Client: How does a binder grip a mostly helical surface where greasy side chains lie among lysines and glutamates? My target is the ATP-binding protein of a bacterial amino acid ABC transporter.

Target: MEAIENHEDFNKGRCADHFSESEPILEIQHLGKKFGDNLVLLDIDFKTYPRDVICIIGASGSGKSTLLRCINMLETPSSGLVLHRGKHIPATGAHTADYRSKVGMVFQQFNLFSNLTVLDNCMLGLRKILKLPKNEARARSIKYLMKVGMAPYINAKPHQLSGGQQQRVAIARALSMEPEVLLFDEPTSALDPEMVGEVLDVMRALAKEGLTMIIVTHEMAFARDVSTRTVFMDQGIIVEDERPEVLFTRPREERTKEFLTRFMAH

Starting nanobody: QVQLQESGGGLVQPGGSLRLSCAASGSISSENLMGWYRQVPGKERELVATISSSGGTIFADSARGRFTISRGNAKNTVYLQMNNLKPEDTAVYYCWSVSLSINSKDTWGQGTQVTVSS

The predicted pose of the binder on its target:
């Protein structure tokens, strides 16, 4: 990648370790992904450290969600490695299932089981994957449903909830597994505007508590104000990876400047 | 050391009432979620009711409308008022507490027996 060496800005995005206080929880090495002939991720190098709050921004089609899905192994990388605490995670196997229990995910479209109550949606992974006794699974689920403000609705089914309420339940479900990292794939993009604030407030509180988070989002104010790192992706690469105060005020890459100029004009 | 101490259990006739109390030690934060679970011998513990530090509550379906849960002014005591008791309410009732912090652990009391029989 001598072209990367000649493009200082591209290499700087990959070497943004200025927040690191420990070993990385997640490391992505030379990750590529294609669908048929369509190359979506080119060569991604990326590290996540404890307490990172990483917002991934970029245009539609830049590969942001594909990267997230490769990290949680919903999509199998075409090349490269995903490492968890230094250990390679293969595409399948018992170690991969254990890894998925430690890396939670919140989807744009909630993905709640429509035939299960709010409480049962939260309990499912605790019972089936973590094998917790029913009383322990229930107690933990109630704790996290209370944390996101969904206590009145534990016996409701998803169709009885607003999109914002469903997303807060999805967050509680993911939190109940007590993951090491929580991934958010455009968590507010499918919500009516009046519901977005409720979900962002929950996410803000989680960040303040030191939860490690990776968030694909178009909410630029959230990325600017809450993240510890903001990552700009374009055309399947990480263009810039910097502290938000640098990226949003003095971006080093022209592609980042052009993107922010269009977005900030709004 | 006992962090949660239940009291108020006993024998009562069907249709009767009992008030359970749970006193939390100073090591239990006033911000904790608190509540009650019950266990019939041979079965798993089940939710009865919970209350947050702000007063938000959850009830199991079996308790809704018959039981109320409240918290003392200093937030270190939790009460379960049980009305219109039925034989199926017979169980050991456990006080429960947890911080809402990510990854915090539950605390359980030793339990108090409630028996509903004629």
């Amino acid at each position: 990648m001598e072209a990367i060496e000649n493009h200082e800005d591209f290499n700087k995005g990959r070497c943004a370790d200025h927040f690191s206080e420990s070993e990385p929880i997640l490391e992505i090495q030379h990750l590529g992904k294609k669908f048929g002939d369509n190359l979506v991720l080119l060569d991604i190098d990326f590290k996540t450290y404890p307490r990172d709050v990483i917002c991934i921004i970029g245009a539609s089609g830049s590969g942001k969600s594909t990267l997230l899905r490769c990290i949680n192994m919903l999509e199998t990388p075409s090349s490269g490695l995903v490492l968890h605490r230094g250990k390679h995670i293969p595409a399948t196997g018992a170690h991969t299932a254990d890894y998925r229990s430690k890396v939670g995910m919140v989807f744009q479209q909630f993905n709640l089981f429509s035939n299960l109550t709010v409480l049962d949606n939260c309990m499912l992974g605790l019972r089936k994957i973590l094998k917790l006794p029913k009383n322990e699974a229930r107690a933990r689920s109630i704790k996290y449903l209370m944390k996101v403000g969904m206590a009145p609705y534990i016996n409701a089914k998803p169709h009885q909830l607003s999109g914002g309420q469903q997303q807060r339940v999805a967050i509680a479900r993911a939190l109940s597994m007590e993951p090491e990292v929580l991934l958010f794939d455009e968590p507010t993009s499918a919500l009516d505007p009046e519901m977005v604030g409720e979900v962002l407030d929950v996410m803000r509180a989680l960040a303040k508590e030191g939860l490690t988070m990776i968030i694909v989002t178009h909410e630029m104010a959230f990325a600017r104000d809450v993240s510890t790192r903001t990552v700009f992706m374009d055309q399947g690469i990480i263009v810039e990876d910097e502290r938000p105060e640098v990226l949003f005020t003095r971006p080093r890459e022209e592609r980042t400047k052009e993107f922010l100029t269009r977005f900030m004009a709004h | 050391q006992v962090q949660l101490q239940e009291s108020g259990g006993g024998l009562v006739q069907p249709g009767g009432s009992l008030r359970l109390s749970c006193a939390a030690s100073g090591s239990i934060s006033s911000e904790n979620l608190m509540g009650w679970y019950r266990q019939v011998p041979g079965k798993e513990r089940e939710l009865v009711a919970t209350i947050s530090s702000s007063g938000g509550t959850i009830f199991a379906d079996s308790a809704r409308g018959r039981f109320t849960i409240s918290r003392g002014n200093a937030k270190n005591t939790v009460y379960l008022q049980m009305n219109n008791l039925k034989p199926e309410d017979t169980a050991v009732y456990y006080c429960w507490s947890v911080s809402l912090s990510i990854n915090s652990k539950d605390t359980w009391g030793q339990g108090t027996q409630v028996t509903v029989s004629s």

Consultant: It has to cover the hydrocarbon, including the lysine stems, while leaving charged tips to water or polar partners. All structures and binding effects here come from computation, not experiment. Numbering is sequential along each chain, rather than by an antibody scheme.

Client: What does I58V do, in the nanobody's CDR2?

Consultant: Predicted affinity is about the same. Isoleucine rests against the target's Ile142, Met146, Ala151 and Ile154. Valine, one carbon smaller, loses only Ile154, so that contact seems dispensable. The starting design stays.

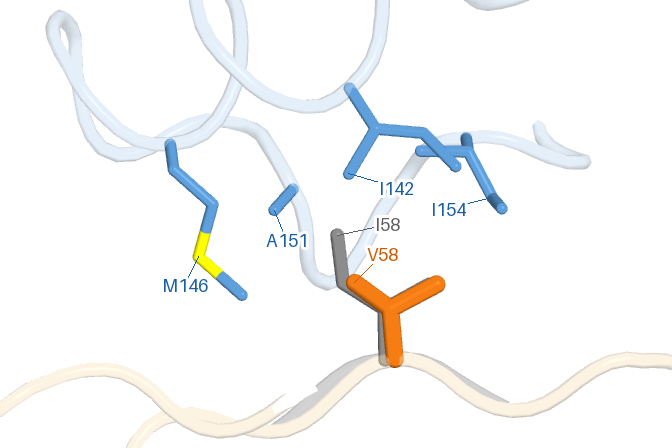
I58V beside target Ile142, Met146, Ala151 and Ile154, with the old side chain gray, the new orange and target residues blue. These views use one predicted model apiece and draw its polar contacts as dashes; the description keeps to bonds found in a majority of the models.

Client: And W96F, in CDR3?

Consultant: The change is computed to be strongly unfavorable. Tryptophan only grazes target Ala139, yet phenylalanine leaves no reliable binding pose. That faint contact doesn't explain it; perhaps the larger ring supports the loop.

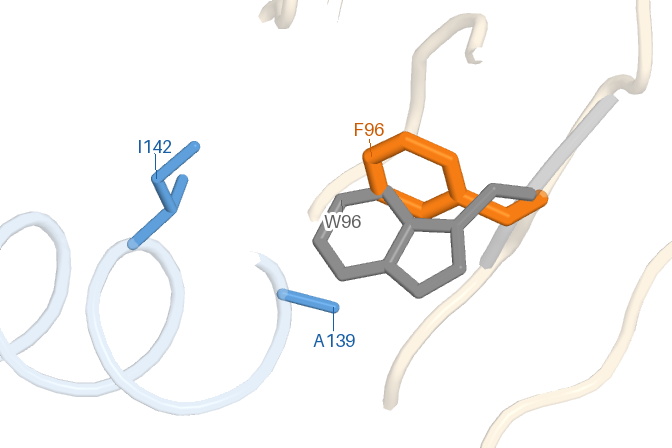
W96F overlaid on the earlier pose, near target Ala139 and Ile142.

Client: Could CDR3 take a charge, with S104E?

Consultant: Predicted affinity is far lower. Serine hydrogen-bonds to target Lys143 through both backbone and side chain, whereas the glutamate candidate finds no dependable pose. Despite its complementary charge, glutamate may be too long for that arrangement.

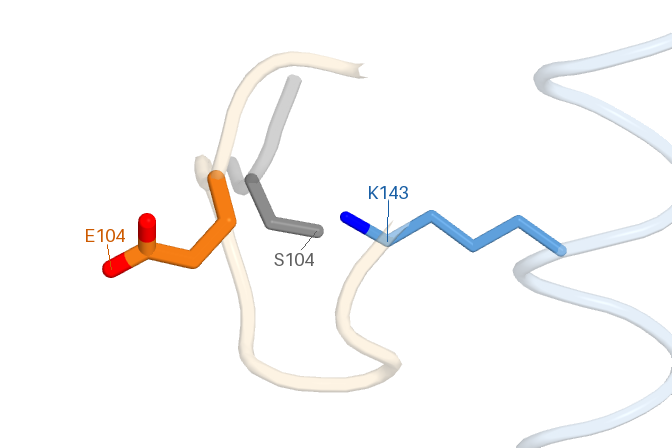
S104E with target Lys143.

Client: What about I58M?

Consultant: It is computed to be very unfavorable. Isoleucine's hydrophobic contacts give way to an uncertain pose. Since valine is tolerated, this spot probably suits a compact, branched side chain better than a long, flexible one.

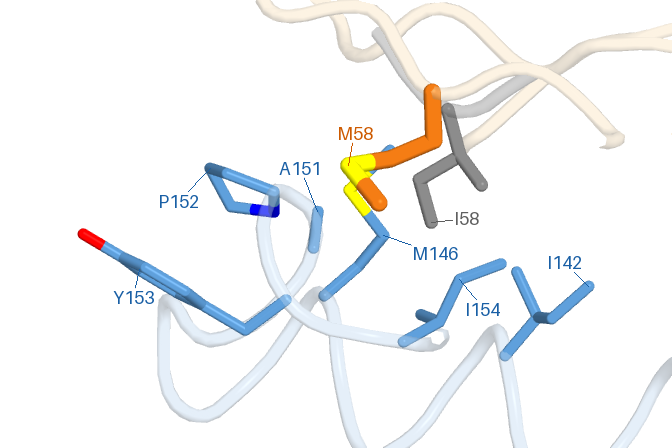
I58M overlaid on the earlier pose, near target Ile142, Met146, Ala151 and Ile154.

Client: Next door, T57S?

Consultant: Predicted affinity hardly moves. Threonine just brushes target Ala151 and serine makes no lasting contact, so the lost methyl apparently contributes little.

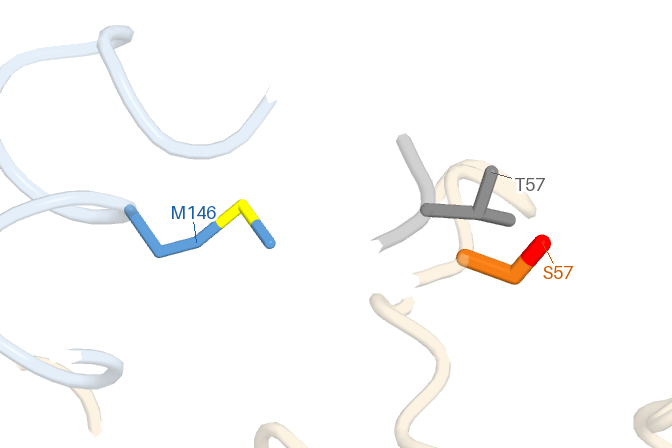
T57S near target Met146.

Client: How does L100N fare in CDR3?

Consultant: Far lower affinity is predicted. Leucine lies against target Lys143 and Met146, and its backbone hydrogen-bonds to Lys147. With asparagine, no convincing pose emerges. The two are similar in size, suggesting that a polar amide cannot replace hydrocarbon here.

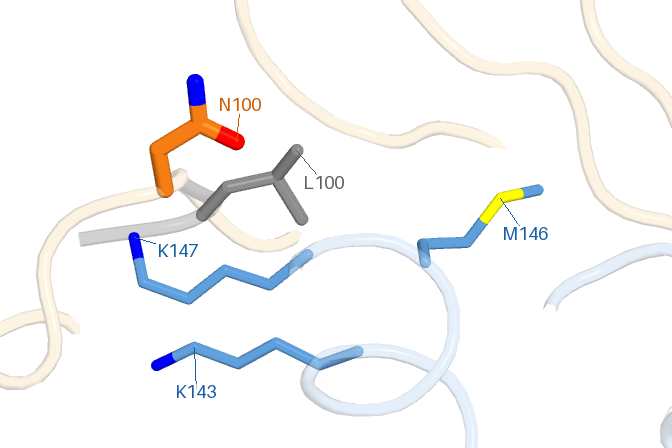
L100N overlaid on the earlier pose, with target Lys143, Met146 and Lys147.

Client: And S52Y, in CDR2?

Consultant: This is computed to be highly unfavorable. Serine sits against target Met146, while the tyrosine candidate has no trustworthy pose. Rings often suit methionine, but there may be no room for one here.

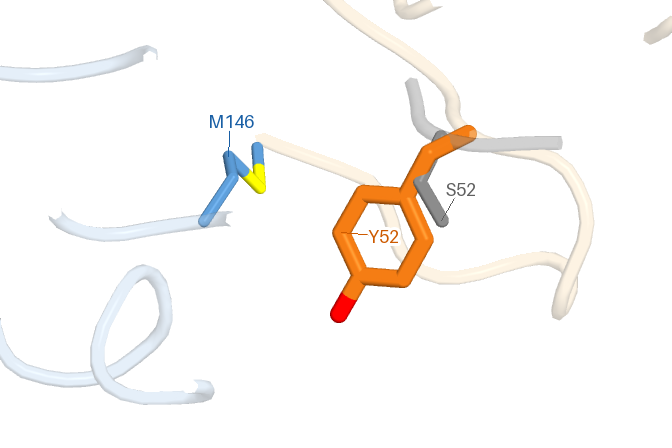
S52Y beside target Met146.

Client: What of S99A, in CDR3?

Consultant: It is computed to be roughly neutral. Serine and alanine both merely skim target Lys143, so the hydroxyl seems unimportant.

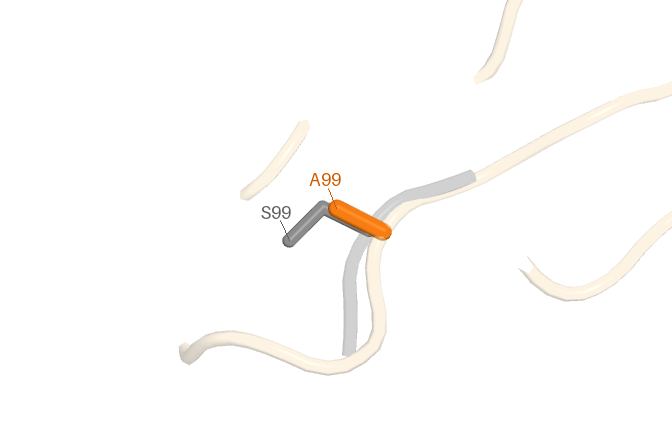
S99A, with no target residue close enough to draw.

Client: Suppose we take T57K?

Consultant: Predicted affinity is essentially unchanged. Threonine's light touch on target Ala151 disappears, and lysine finds no steady partner, probably staying in water. The starting sequence remains the best design so far.

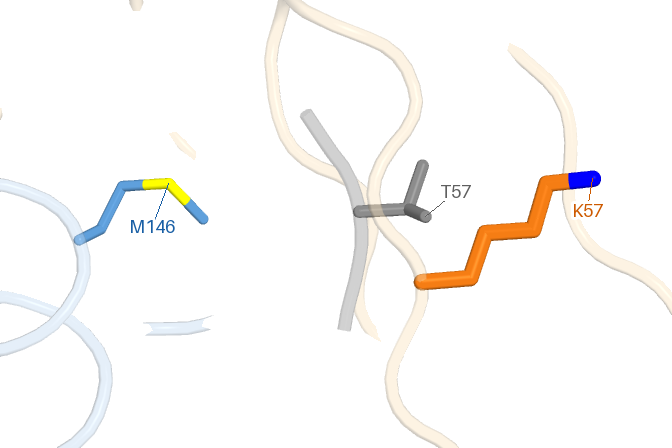
T57K near target Met146.

Client: And S101R, in CDR3?

Consultant: Predicted affinity is much higher. Arginine keeps serine's backbone hydrogen bond to target Lys143 and adds packing against Glu209, although binder Ile102 loses touch with target Leu206. Its reach and positive charge plausibly suit the glutamate, though no salt bridge is evident. This becomes the best design so far.

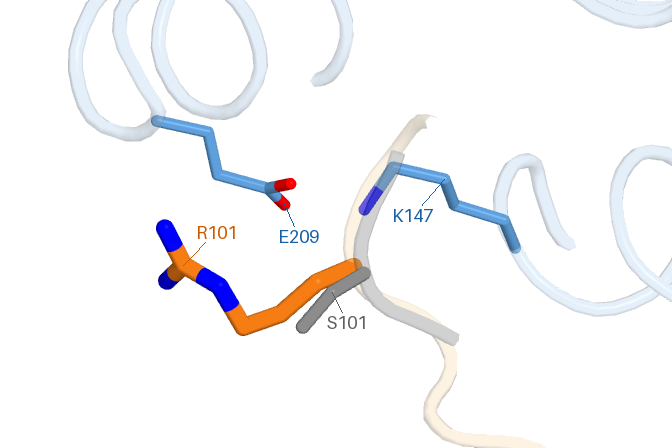
S101R with target Lys147 and Glu209.

Client: On that background, S104Y?

Consultant: The change is computed to be strongly unfavorable. Serine's hydrogen bonds to target Lys143 give way to no clear pose. Glutamate and tyrosine differ chemically but are both larger than serine, which points to limited space.

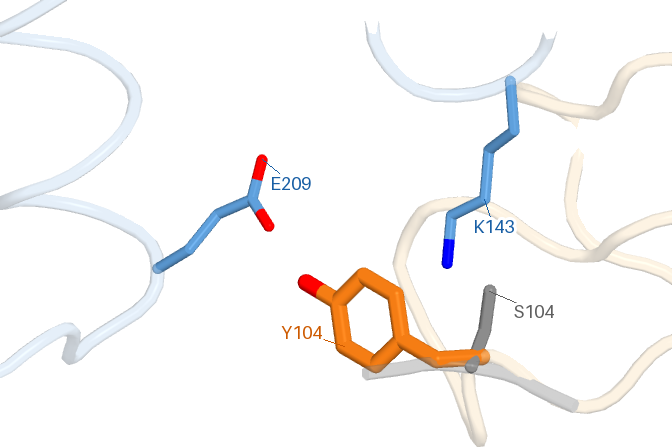
S104Y overlaid on the earlier pose, with target Lys143 and Glu209.

Client: What happens with S52N?

Consultant: Predicted affinity drops steeply. Asparagine touches target Met146 just as serine does, so the contacts don't account for it. Taken with tyrosine, it suggests this position needs to stay small.

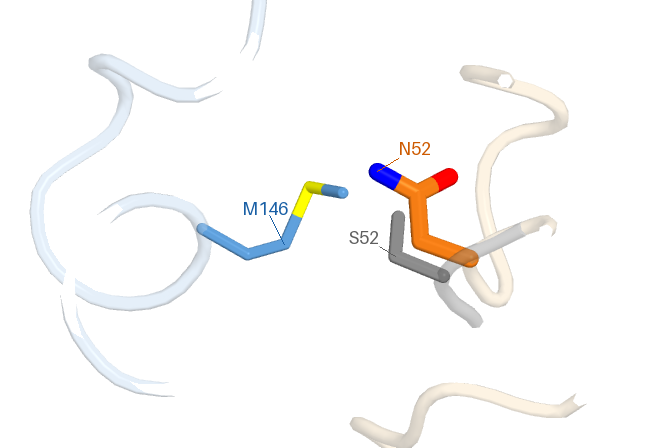
S52N beside target Met146.

Client: How about G56V, in CDR2?

Consultant: It is computed to be favorable. Glycine scarcely reaches target Met146, whereas valine nestles against both Met146 and Pro152, probably covering more nonpolar surface. Valine joins Arg101 in the best design so far.

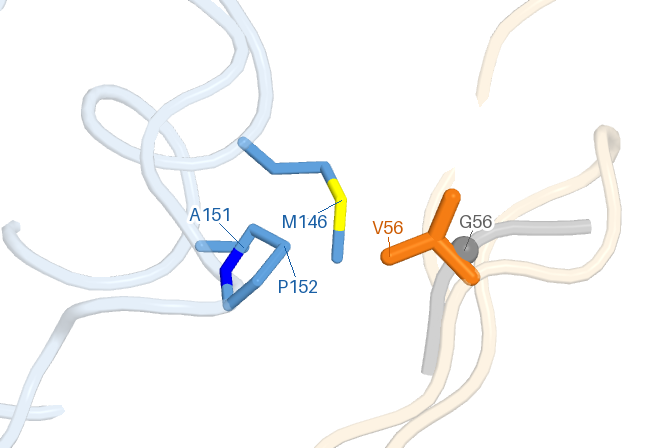
G56V with target Met146, Ala151 and Pro152.

Client: And V98W, in CDR3?

Consultant: Predicted affinity is higher, and the change is carried forward. Valine meets only target Lys143; tryptophan spans Lys143, Tyr144 and Lys147, and its broad ring should suit lysine stems and an aromatic neighbor.

The pose also shifts. Binder Glu44 gains packing and hydrogen bonds with target Asn135, while binder Leu33, Arg45 and Ser52 lose contact with target Ile142, Asn135 and Met146, respectively. The gain may therefore not come from the ring's contacts alone.

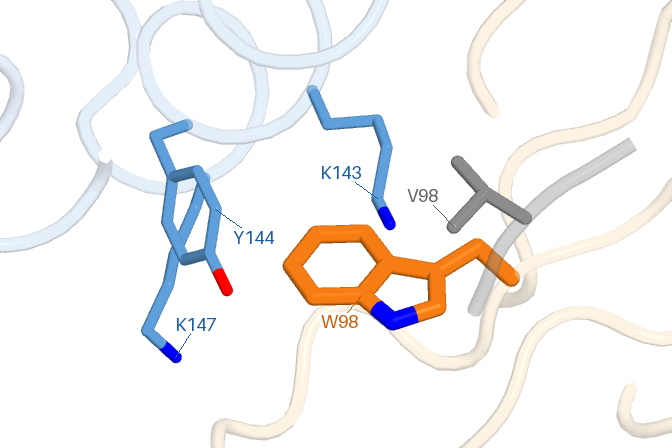
V98W with target Lys143, Tyr144 and Lys147.

Client: What does T50Y do, in CDR2?

Consultant: Lower affinity is predicted. Threonine lightly touches target Ile142 and Met146. Tyrosine presses on both, and on Lys143, and hydrogen-bonds to the Ala139 backbone. But binder Leu47 leaves target Ile142, binder Leu100 leaves target Met146, and binder Phe59 loses its backbone hydrogen bond to target Arg138. Binder Glu44 also nears the like charge of target Glu136. The ring seems to cost its neighbors more than it adds.

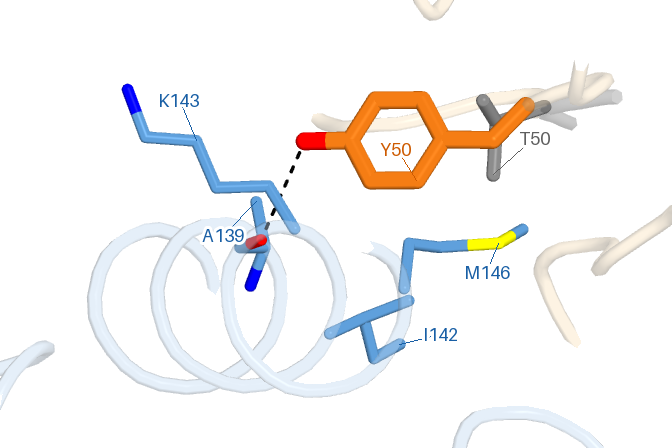
T50Y with target Ala139, Ile142, Lys143 and Met146.

Client: And T50F?

Consultant: This too is computed to be unfavorable. Phenylalanine replaces threonine's light touches with packing on target Ile142, Lys143 and Met146, and the same contacts of binder Leu47, Phe59 and Leu100 vanish. Bulk is thus a likelier cause than tyrosine's hydroxyl or the charge repulsion. Threonine stays.

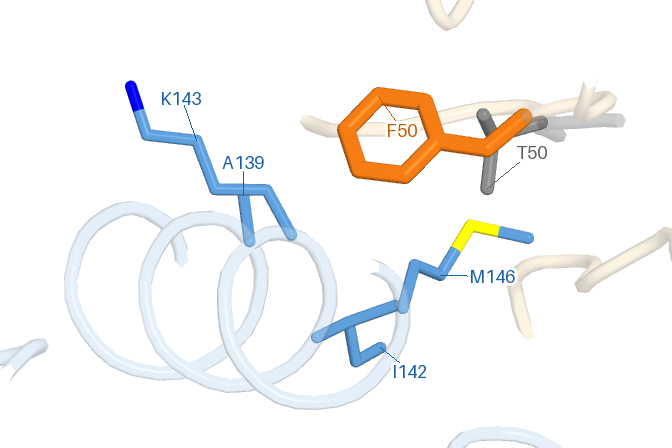
T50F with target Ala139, Ile142, Lys143 and Met146.

Client: Which design is best overall?

Consultant: The one carrying S101R, G56V and V98W. Its predicted affinity is far higher than at the start, and its interface is modelled with confidence.

Final nanobody: QVQLQESGGGLVQPGGSLRLSCAASGSISSENLMGWYRQVPGKERELVATISSSGVTIFADSARGRFTISRGNAKNTVYLQMNNLKPEDTAVYYCWSWSLRINSKDTWGQGTQVTVSS

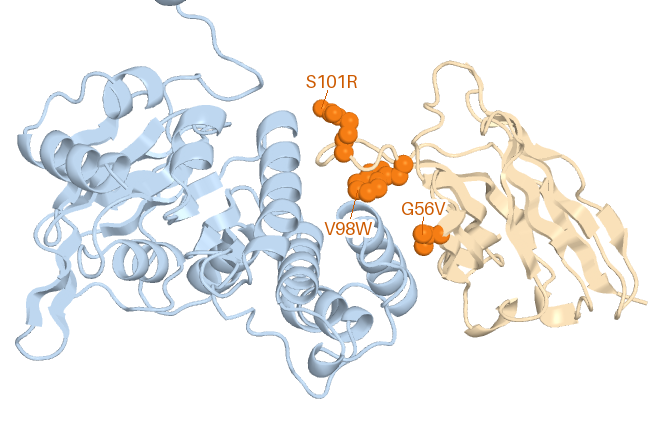
The final complex, with the target pale blue, the binder pale orange and changed side chains as orange spheres.

Client: So what does this target want?

Consultant: The predictions favor hydrophobic cover for the target's Ile142, Met146, Ala151 and Pro152. The binder supplies it through Leu33, Leu47, Val56, Leu100 and a branched residue at 58, either isoleucine or valine.

Around target Lys143, Tyr144 and Lys147, they favor tryptophan at binder position 98, with Trp96 retained. In the final model, binder Trp96 lies against target Lys143 and binder Asp106 forms a salt bridge with that lysine. At the polar margins, binder Arg101 and Ile102 meet target Glu209, and binder Glu44 hydrogen-bonds to target Asn135.

Binder positions 57 and 99 tolerate the changes tried. The predictions argue against enlarging the binder's Ser52 or Ser104, a polar amide at 100, methionine at 58, phenylalanine at 96 and aromatic rings at 50. Extra bulk is favored where it reaches more target surface and the main contacts around it survive.